Nanobody design against a Chloroflexota ester cyclase

The target is an ester cyclase from a Chloroflexota bacterium, possibly a single domain of the protein. The site consists of helical surface and adjoining loops. All structures and binding outcomes here are computed, not measured.

Target sequence: MDLFIRQLVDAWNSHDFDQITLLYDADYRGYDVALARPQQGIADLHYTLAVYWQAFPDLHFTAEQFVFDGEQLALFWRATGTHRGTFLHIPATGHTIEVHGAAHHRLRNRKIVQSLYVWDTAGLLRSLKLLPELST

Starting nanobody sequence: QVQLQESGGGLVQAGGSLRLSCAASGTTSSFIRMGWYRQAPGKEREFVATIFYLGNTNYADSVKGRFTISRDNAKNTVYLQMNSLKPEDTAVYYCAVSSSSIGPMRYWGQGTQVTVSS

In silico complex, binder last:
Amino acid sequence: MDLFIRQLVDAWNSHDFDQITLLYDADYRGYDVALARPQQGIADLHYTLAVYWQAFPDLHFTAEQFVFDGEQLALFWRATGTHRGTFLHIPATGHTIEVHGAAHHRLRNRKIVQSLYVWDTAGLLRSLKLLPELST
Amino acid sequence: QVQLQESGGGLVQAGGSLRLSCAASGTTSSFIRMGWYRQAPGKEREFVATIFYLGNTNYADSVKGRFTISRDNAKNTVYLQMNSLKPEDTAVYYCAVSSSSIGPMRYWGQGTQVTVSS
Repeated sequence: MDLFIRQLVDAWNSHDFDQITLLYDADYRGYDVALARPQQGIADLHYTLAVYWQAFPDLHFTAEQFVFDGEQLALFWRATGTHRGTFLHIPATGHTIEVHGAAHHRLRNRKIVQSLYVWDTAGLLRSLKLLPELST
Repeated sequence: QVQLQESGGGLVQAGGSLRLSCAASGTTSSFIRMGWYRQAPGKEREFVATIFYLGNTNYADSVKGRFTISRDNAKNTVYLQMNSLKPEDTAVYYCAVSSSSIGPMRYWGQGTQVTVSS
């Protein structure tokens, strides 16, 4: 597995602002389909991380597939966690989650300068028992 | 290098109030956790309060309802408002911060003395 990808996943799993910040450009812009406003700079990145880490203190990412040419990274991941804090006005439910998602990252000077996160928000809500299962 | 500077300690009568402040400098990093601990003479250091980046707080049972922790993220500063002080609150108060949401606190201040007289 590419060294940068391993470092990125390890940083996301560290729950540590400093580990994350080492991999992101000061001019970072982030877009997350679950959030209404884009992230501007490292301060907004930290705010977004705090939202997820507060809600899921054991949040853990596994890289499943990737395409990387050194400048752009498409990373497909699986995330697990336990809902132990408030998440976007949803009080802690105690339920476990398992969701899949993808991120596209653009790199500059070996740092992430732009990201788009697309992930299974409905699957998260089903795991929290806030939506019915759609199985056949 | 992260440096923590506590202020606001001193001598106060029982029932009185004090406000402690602790500013972090020497870094552009934010801290996901900030908190206060205290150590009375002859005792082990004990937890007082913590506050997370988004404002969630935890308190030791002995201070609940009397102490309020708060933070200003733009200033990398944490505060402790201490009301209804008791002689048992007499201690050196230490601020502590961490960039990690788990594990022990990474950085500690030098401490500020709080003395509550009868």

Numbering runs sequentially along each chain and follows no antibody scheme. The target's helices contribute Phe17, Asp18, His46, Tyr47, Ala50, Val51, Trp53 and Gln54, and its loops contribute His15, Asp16 and Pro57. The binder meets them with its three variable loops, CDR1, CDR2 and CDR3. Each step modifies the running best, initially the starting nanobody.

1. Q: True or false: with Y53K and N56H in CDR2, the binder is predicted to bind less well than the running best. A: True, and both are dropped. Tyr53 lies against target Phe17, His46, Tyr47 and Ala50, whereas lysine reaches only Phe17 and Ala50. His56 loses the hydrogen bond from Asn56 to target Gln54. New CDR3 contacts with target His15 apparently cannot make up for the lost ring packing, the lost bond, or both.

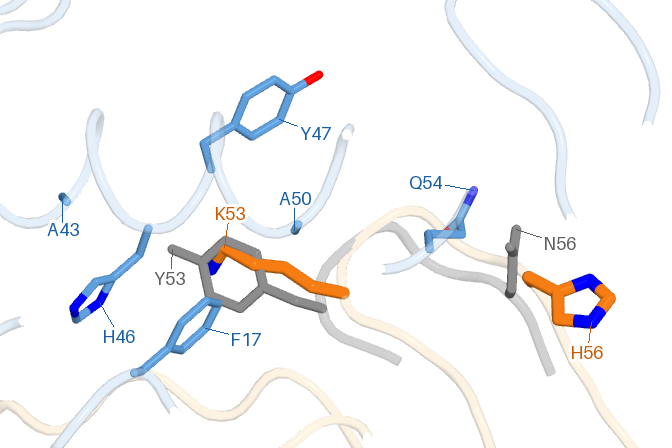
Y53K and N56H near target Phe17, His46, Tyr47, Ala50 and Gln54, with old side chains gray, new ones orange and target residues blue. These views use one predicted model apiece and draw its polar contacts as dashes; the discussion ignores those that don't recur across predictions.

2. Q: If you tried S30G and I32L in CDR1, what would you anticipate for binding? A: A predicted decline, so neither is kept. Ser30 rests on target Phe17, which glycine only grazes. Leu32 still meets Phe17 but loses the contact of Ile32 with target Trp53. Thinner packing on these aromatics may be responsible, as may the flexibility glycine adds to a loop.

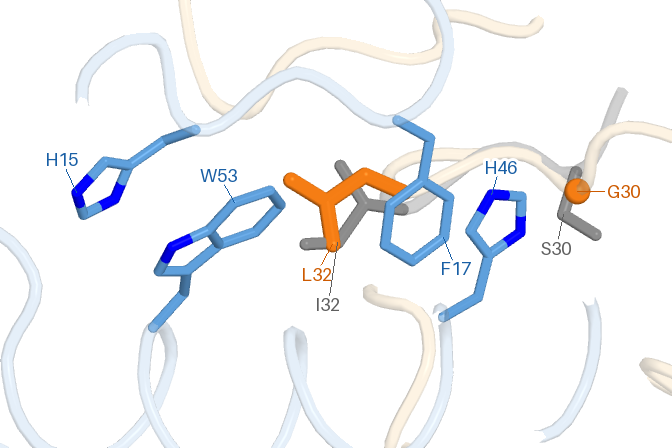
S30G and I32L beside target Phe17, His46 and Trp53.

3. Q: Would S99L and S100K in CDR3 be worth keeping? A: No, predicted binding declines sharply, and the binder cannot be placed reliably. Ser99 hydrogen-bonds to target Asp16 and Asp18 while its backbone pairs with that of Phe17, and Ser100 rests against target Asp16. Leucine has no hydroxyl to offer the aspartates, a plausible cause, though lysine may contribute.

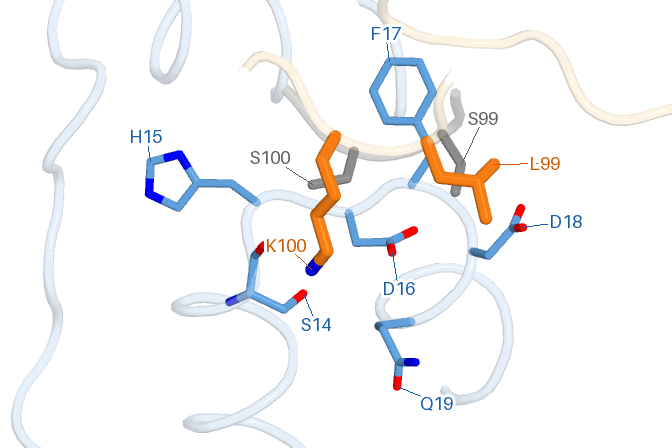
S99L and S100K laid onto the earlier design's pose, near target Asp16, Phe17 and Asp18.

4. Q: True or false: S99R and S101A in CDR3 weaken predicted binding. A: True, by a wide margin, and both are discarded. No dependable binding position emerges. Arginine might seem a good partner for target Asp16 and Asp18, but it is probably too long for the place serine occupies. Ser101 bonds to target His15 backbone to backbone, which alanine could in principle also do, so suspicion falls mainly on position 99.

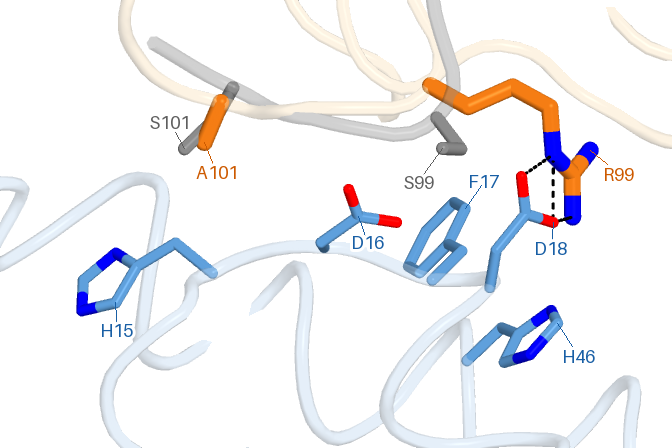
S99R and S101A with target His15, Asp16, Phe17 and Asp18.

5. Q: What outcome would you expect from F31V in CDR1 with S99H in CDR3? A: A large predicted decline, with no trustworthy placement, so the running best stands. Phe31 only brushes target Phe17, while Ser99 is closely engaged with target Asp16 and Asp18. Histidine can hydrogen-bond, but its ring may not fit there. An effect of Val31 on the shape of CDR1 cannot be excluded.

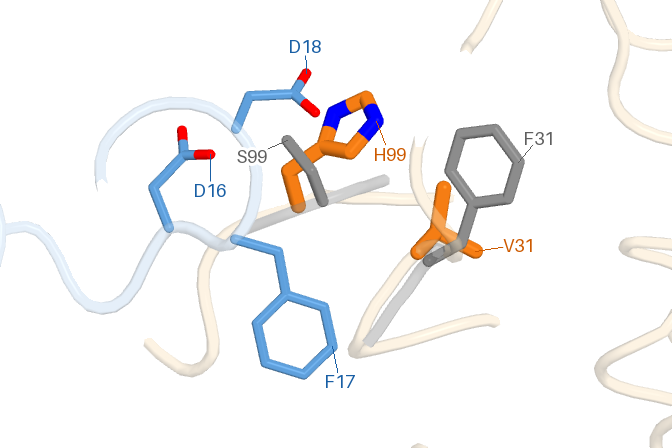
F31V and S99H near target Asp16, Phe17 and Asp18.

6. Q: If S100A and I102L were adopted in CDR3, would they be worth keeping? A: Yes, predicted binding improves, and both enter the running best. Ala100 lies against target Asp16 as serine does, suggesting that the hydroxyl is dispensable. Position 102 trades a glancing touch on target Ser14 for one on Pro57. Such small contact changes do not explain the gain.

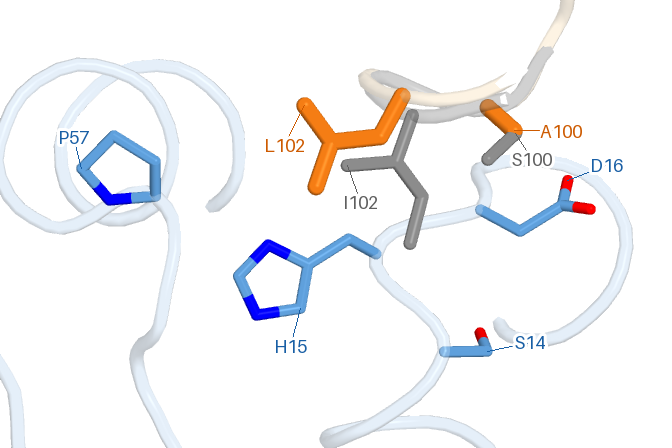
S100A and I102L beside target Ser14, His15, Asp16 and Pro57.

7. Q: True or false: with S101Y in CDR3, the modelled binder no longer binds as well as the running best. A: True; it binds far less well, and serine stays. Tyrosine preserves the backbone hydrogen bond to target His15 and adds packing on Trp53, Gln54 and Pro57. The contacts leave the loss unexplained, a reminder that touching more of the target need not help.

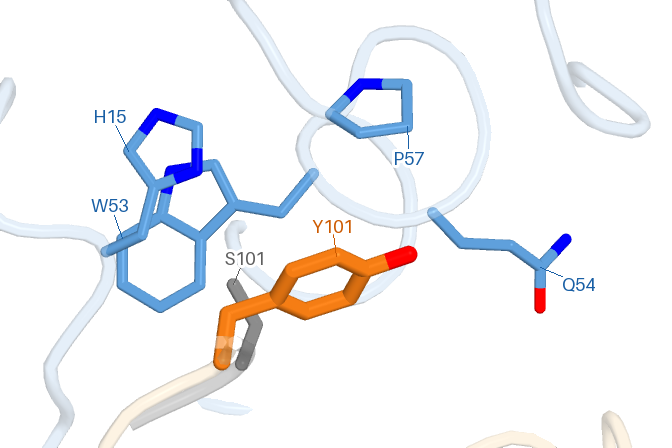
S101Y among target His15, Trp53, Gln54 and Pro57.

8. Q: If you tried L102H in CDR3, what would you anticipate? A: A predicted improvement, which is carried forward. Leucine scarcely reaches target Pro57, whereas histidine packs against it and hydrogen-bonds to its backbone. A ring that can donate a hydrogen bond seems well suited to this loop, where a purely nonpolar side chain has nothing to offer a backbone carbonyl.

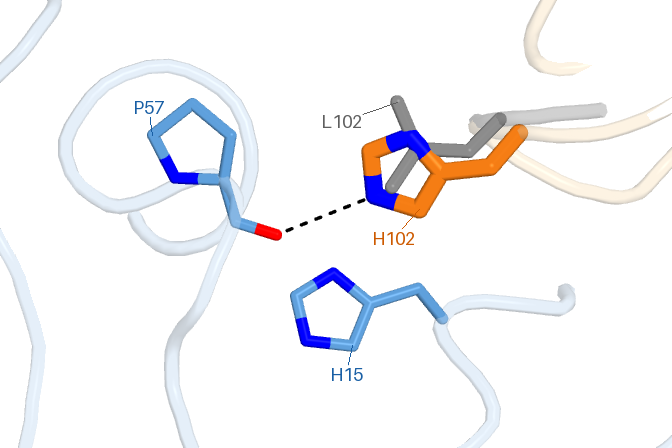
L102H with target His15 and Pro57.

9. Q: Would S30T and I32A in CDR1, N56G in CDR2 and S101R in CDR3 be worth keeping together? A: Yes, modelled binding improves, and all four join the running best. Thr30 retains target Phe17 and adds packing and a hydrogen bond with His46. Arg101 keeps the backbone pairing with target His15, loses another bond to that backbone, and packs on His15 and Trp53. Ala32 keeps target Phe17 but releases Trp53, and Gly56 gives up the bond to target Gln54. Binder Phe52 also leaves target Ala50 and Gln54, and binder His102 stops packing on Pro57. The gains seem to outweigh the losses, but no single substitution can be credited.

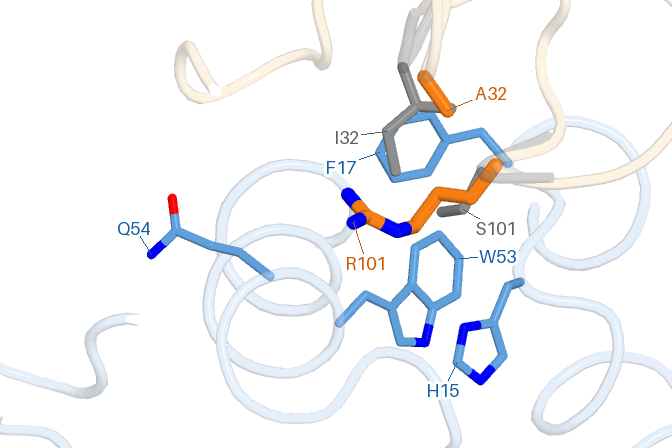
S101R and I32A near target His15, Phe17, Trp53 and Gln54.

10. Q: True or false: S29I in CDR1 lowers predicted binding. A: True, severely, and it is rejected. Ser29 hydrogen-bonds to target Asp18, and with isoleucine the binder has no convincing position on the target. Putting a branched hydrocarbon in place of a hydroxyl beside a carboxylate probably both removes the bond and crowds the charge.

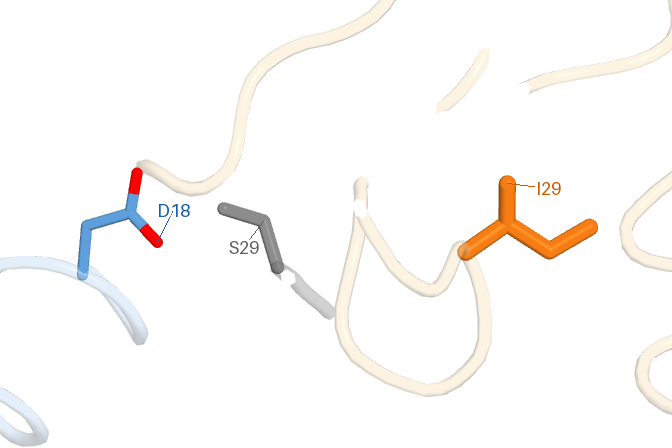
S29I laid onto the earlier design's pose, beside target Asp18.

11. Q: What would you expect from L54W in CDR2 with R101Y in CDR3? A: A predicted decline, so both are set aside. Trp54 covers the same target residues as leucine, Tyr47, Ala50, Val51 and Gln54, and adds a hydrogen bond to the Ala50 backbone. Tyr101 keeps arginine's contacts with target His15 and Trp53 and also reaches Phe17. Again the contacts do not account for the result, though step 7 makes tyrosine a suspect.

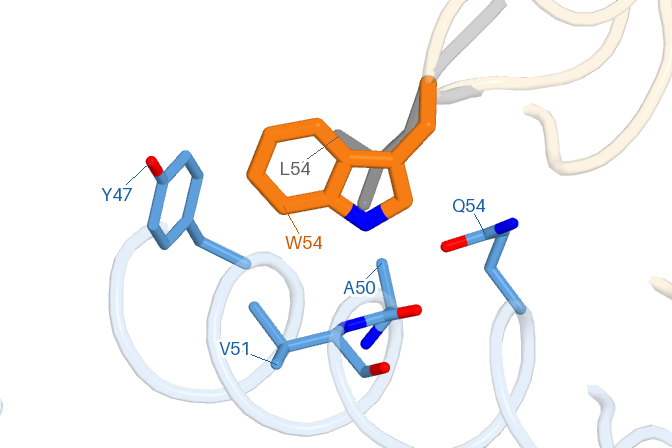
L54W against target Tyr47, Ala50, Val51 and Gln54.

12. Q: If S99W were adopted in CDR3, would it be worth keeping? A: No, predicted binding falls steeply, and no reliable complex emerges. Here position 99 changes alone, so the loss belongs to it. Together with the leucine, arginine and histidine variants, this suggests that the space by target Asp16, Phe17 and Asp18 calls for a small hydrogen-bonding side chain.

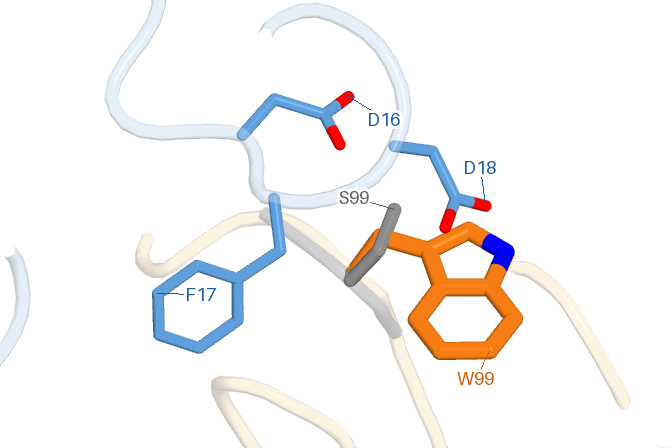
S99W laid onto the earlier design's pose, near target Asp16, Phe17 and Asp18.

13. Q: True or false: T30Y in CDR1, Y53L and L54I in CDR2, and R101L in CDR3 together weaken predicted binding. A: True, and none is retained. Tyr30 leaves target Phe17 and His46 for Ala43 and Tyr47. Leu53 keeps target Phe17 and Tyr47 and adds Ala50, while Ile54 keeps Tyr47, Ala50 and Val51; both bond to target Gln54 through backbone atoms. Leu101 keeps its backbone pairing and target Trp53 but shifts its packing from His15 to Gln54. Elsewhere, binder Phe52 and Ser99 gain packing, but Ser29 loses its bond to target Asp18 and His102 leaves target His15. The lost CDR1 hydrogen bonds are one plausible cause.

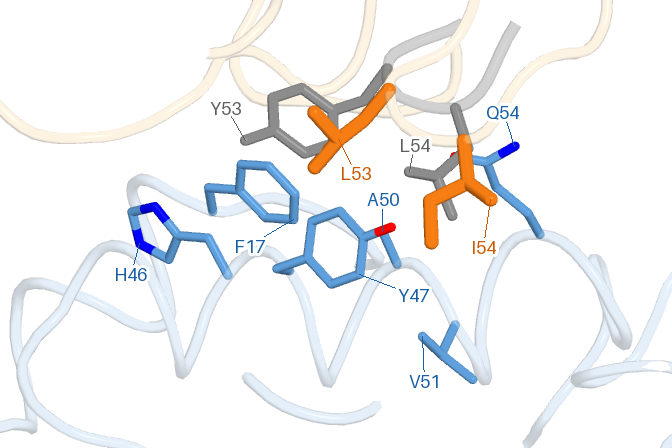
Y53L and L54I with target Phe17, Tyr47, Ala50, Val51 and Gln54.

14. Q: If you tried R101L alone in CDR3, what would you anticipate? A: Essentially no predicted change, and arginine stays. Leucine keeps the backbone bond to target His15, packs on His15 and Trp53, and adds Pro57. Binder Phe52 regains target Ala50 and Gln54, and His102 hydrogen-bonds to target His15. Arginine's charge thus seems unnecessary, and the decline in step 13 probably involves the other substitutions.

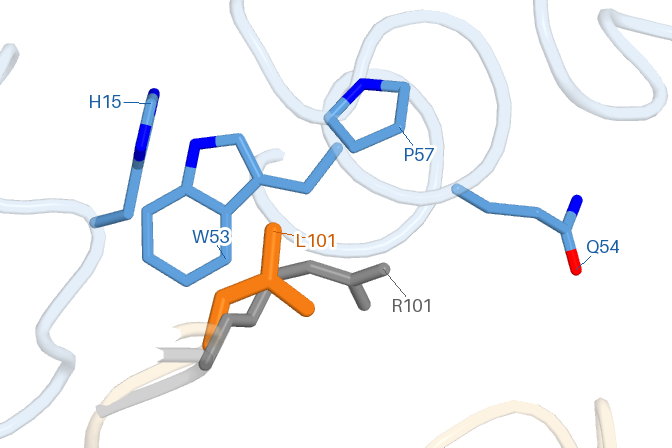
R101L among target His15, Trp53, Gln54 and Pro57.

15. Q: Would S29Y in CDR1 and R101P in CDR3 be worth keeping? A: No, computed binding declines greatly. Tyr29 abandons target Asp18 for Ile42 and His46, and neighbouring Thr30 loses its hold on target Phe17 and His46. Pro101 still packs on target His15 and Trp53, but the backbone hydrogen bond disappears, consistent with proline's lack of an amide hydrogen. Either disruption could be costly.

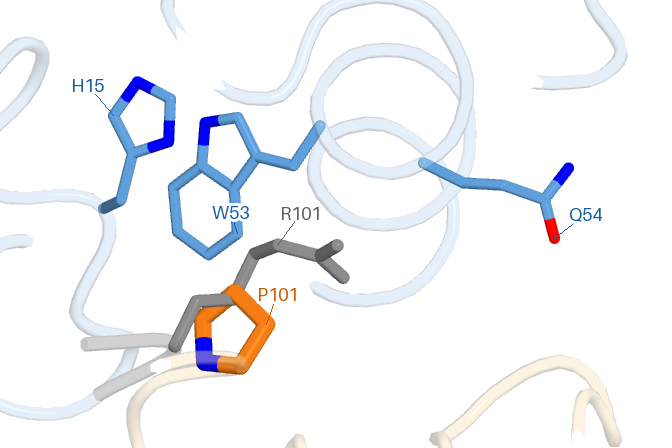
R101P near target His15, Trp53 and Gln54.

16. Q: True or false: with R106Q in CDR3, the binder is predicted to bind less well than the running best. A: True, so arginine remains. Arg106 forms a salt bridge with target Asp16, while neutral glutamine merely grazes Asp18. Positive charge appears to be useful beside this acidic patch.

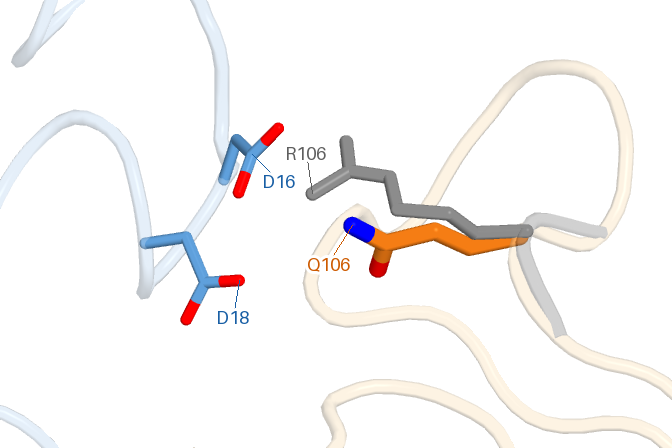
R106Q beside target Asp16 and Asp18.

17. Q: What would you expect from F31W in CDR1, Y53G in CDR2, and R101K and R106K in CDR3? A: A large predicted decline, and the set is dropped. Gly53 loses tyrosine's packing on target Phe17 and Tyr47. Trp31 covers both, along with His46 and Ala50, far more than Phe31 touches, yet does not rescue the design. Lys101 keeps the backbone bond but no longer packs on target His15 or Trp53, and binder His102 also leaves His15. Lys106 preserves the salt bridge to target Asp16, so the packing lost at 53 and 101 is the likelier cause.

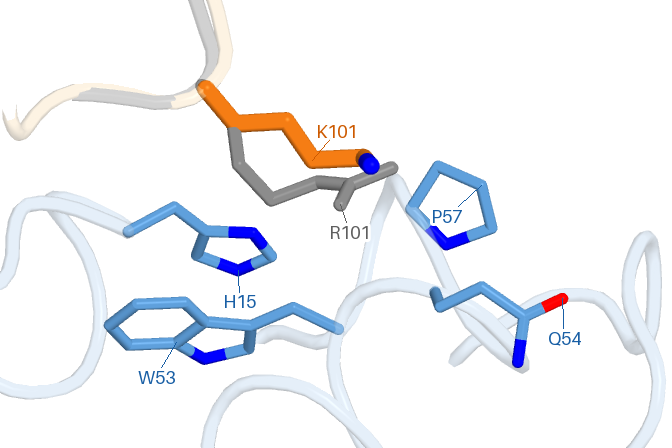
R101K with target His15, Trp53, Gln54 and Pro57.

The best design overall comes from step 9. It differs from the start by S30T, I32A, N56G, S100A, S101R and I102H, and is predicted to bind far better, with a confidently modelled interface.

Final nanobody sequence: QVQLQESGGGLVQAGGSLRLSCAASGTTSTFARMGWYRQAPGKEREFVATIFYLGGTNYADSVKGRFTISRDNAKNTVYLQMNSLKPEDTAVYYCAVSSARHGPMRYWGQGTQVTVSS

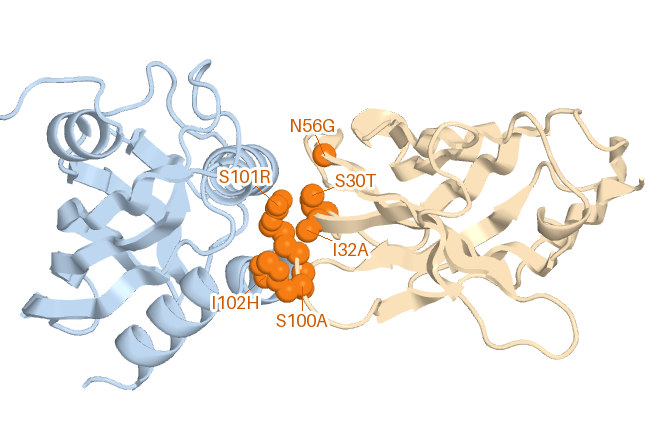
The whole final complex, with the target pale blue, the binder pale orange and side chains that differ from the start as orange spheres.

The predictions favor a binder anchored on the target's stretch from His15 to Asp18. They favor small hydroxyl side chains at binder positions 29 and 99 to meet the aspartates, and a positive charge at 106 for Asp16. At 101 they favor an intact backbone bond to target His15, with arginine or leucine packing on His15 and Trp53. At 102, histidine suits the backbone of target Pro57.

Around this anchor, the best modelled design uses Thr30 for target Phe17 and His46, Tyr53 for Phe17 and Tyr47, and Leu54 for the helical face from Tyr47 to Gln54, with small residues at binder positions 32, 56 and 100. These preferences are less certain because those positions change only in groups. The predictions argue against larger side chains at 29 or 99, tyrosine or proline at 101, losing the charge at 106, and probably removing the ring at 53.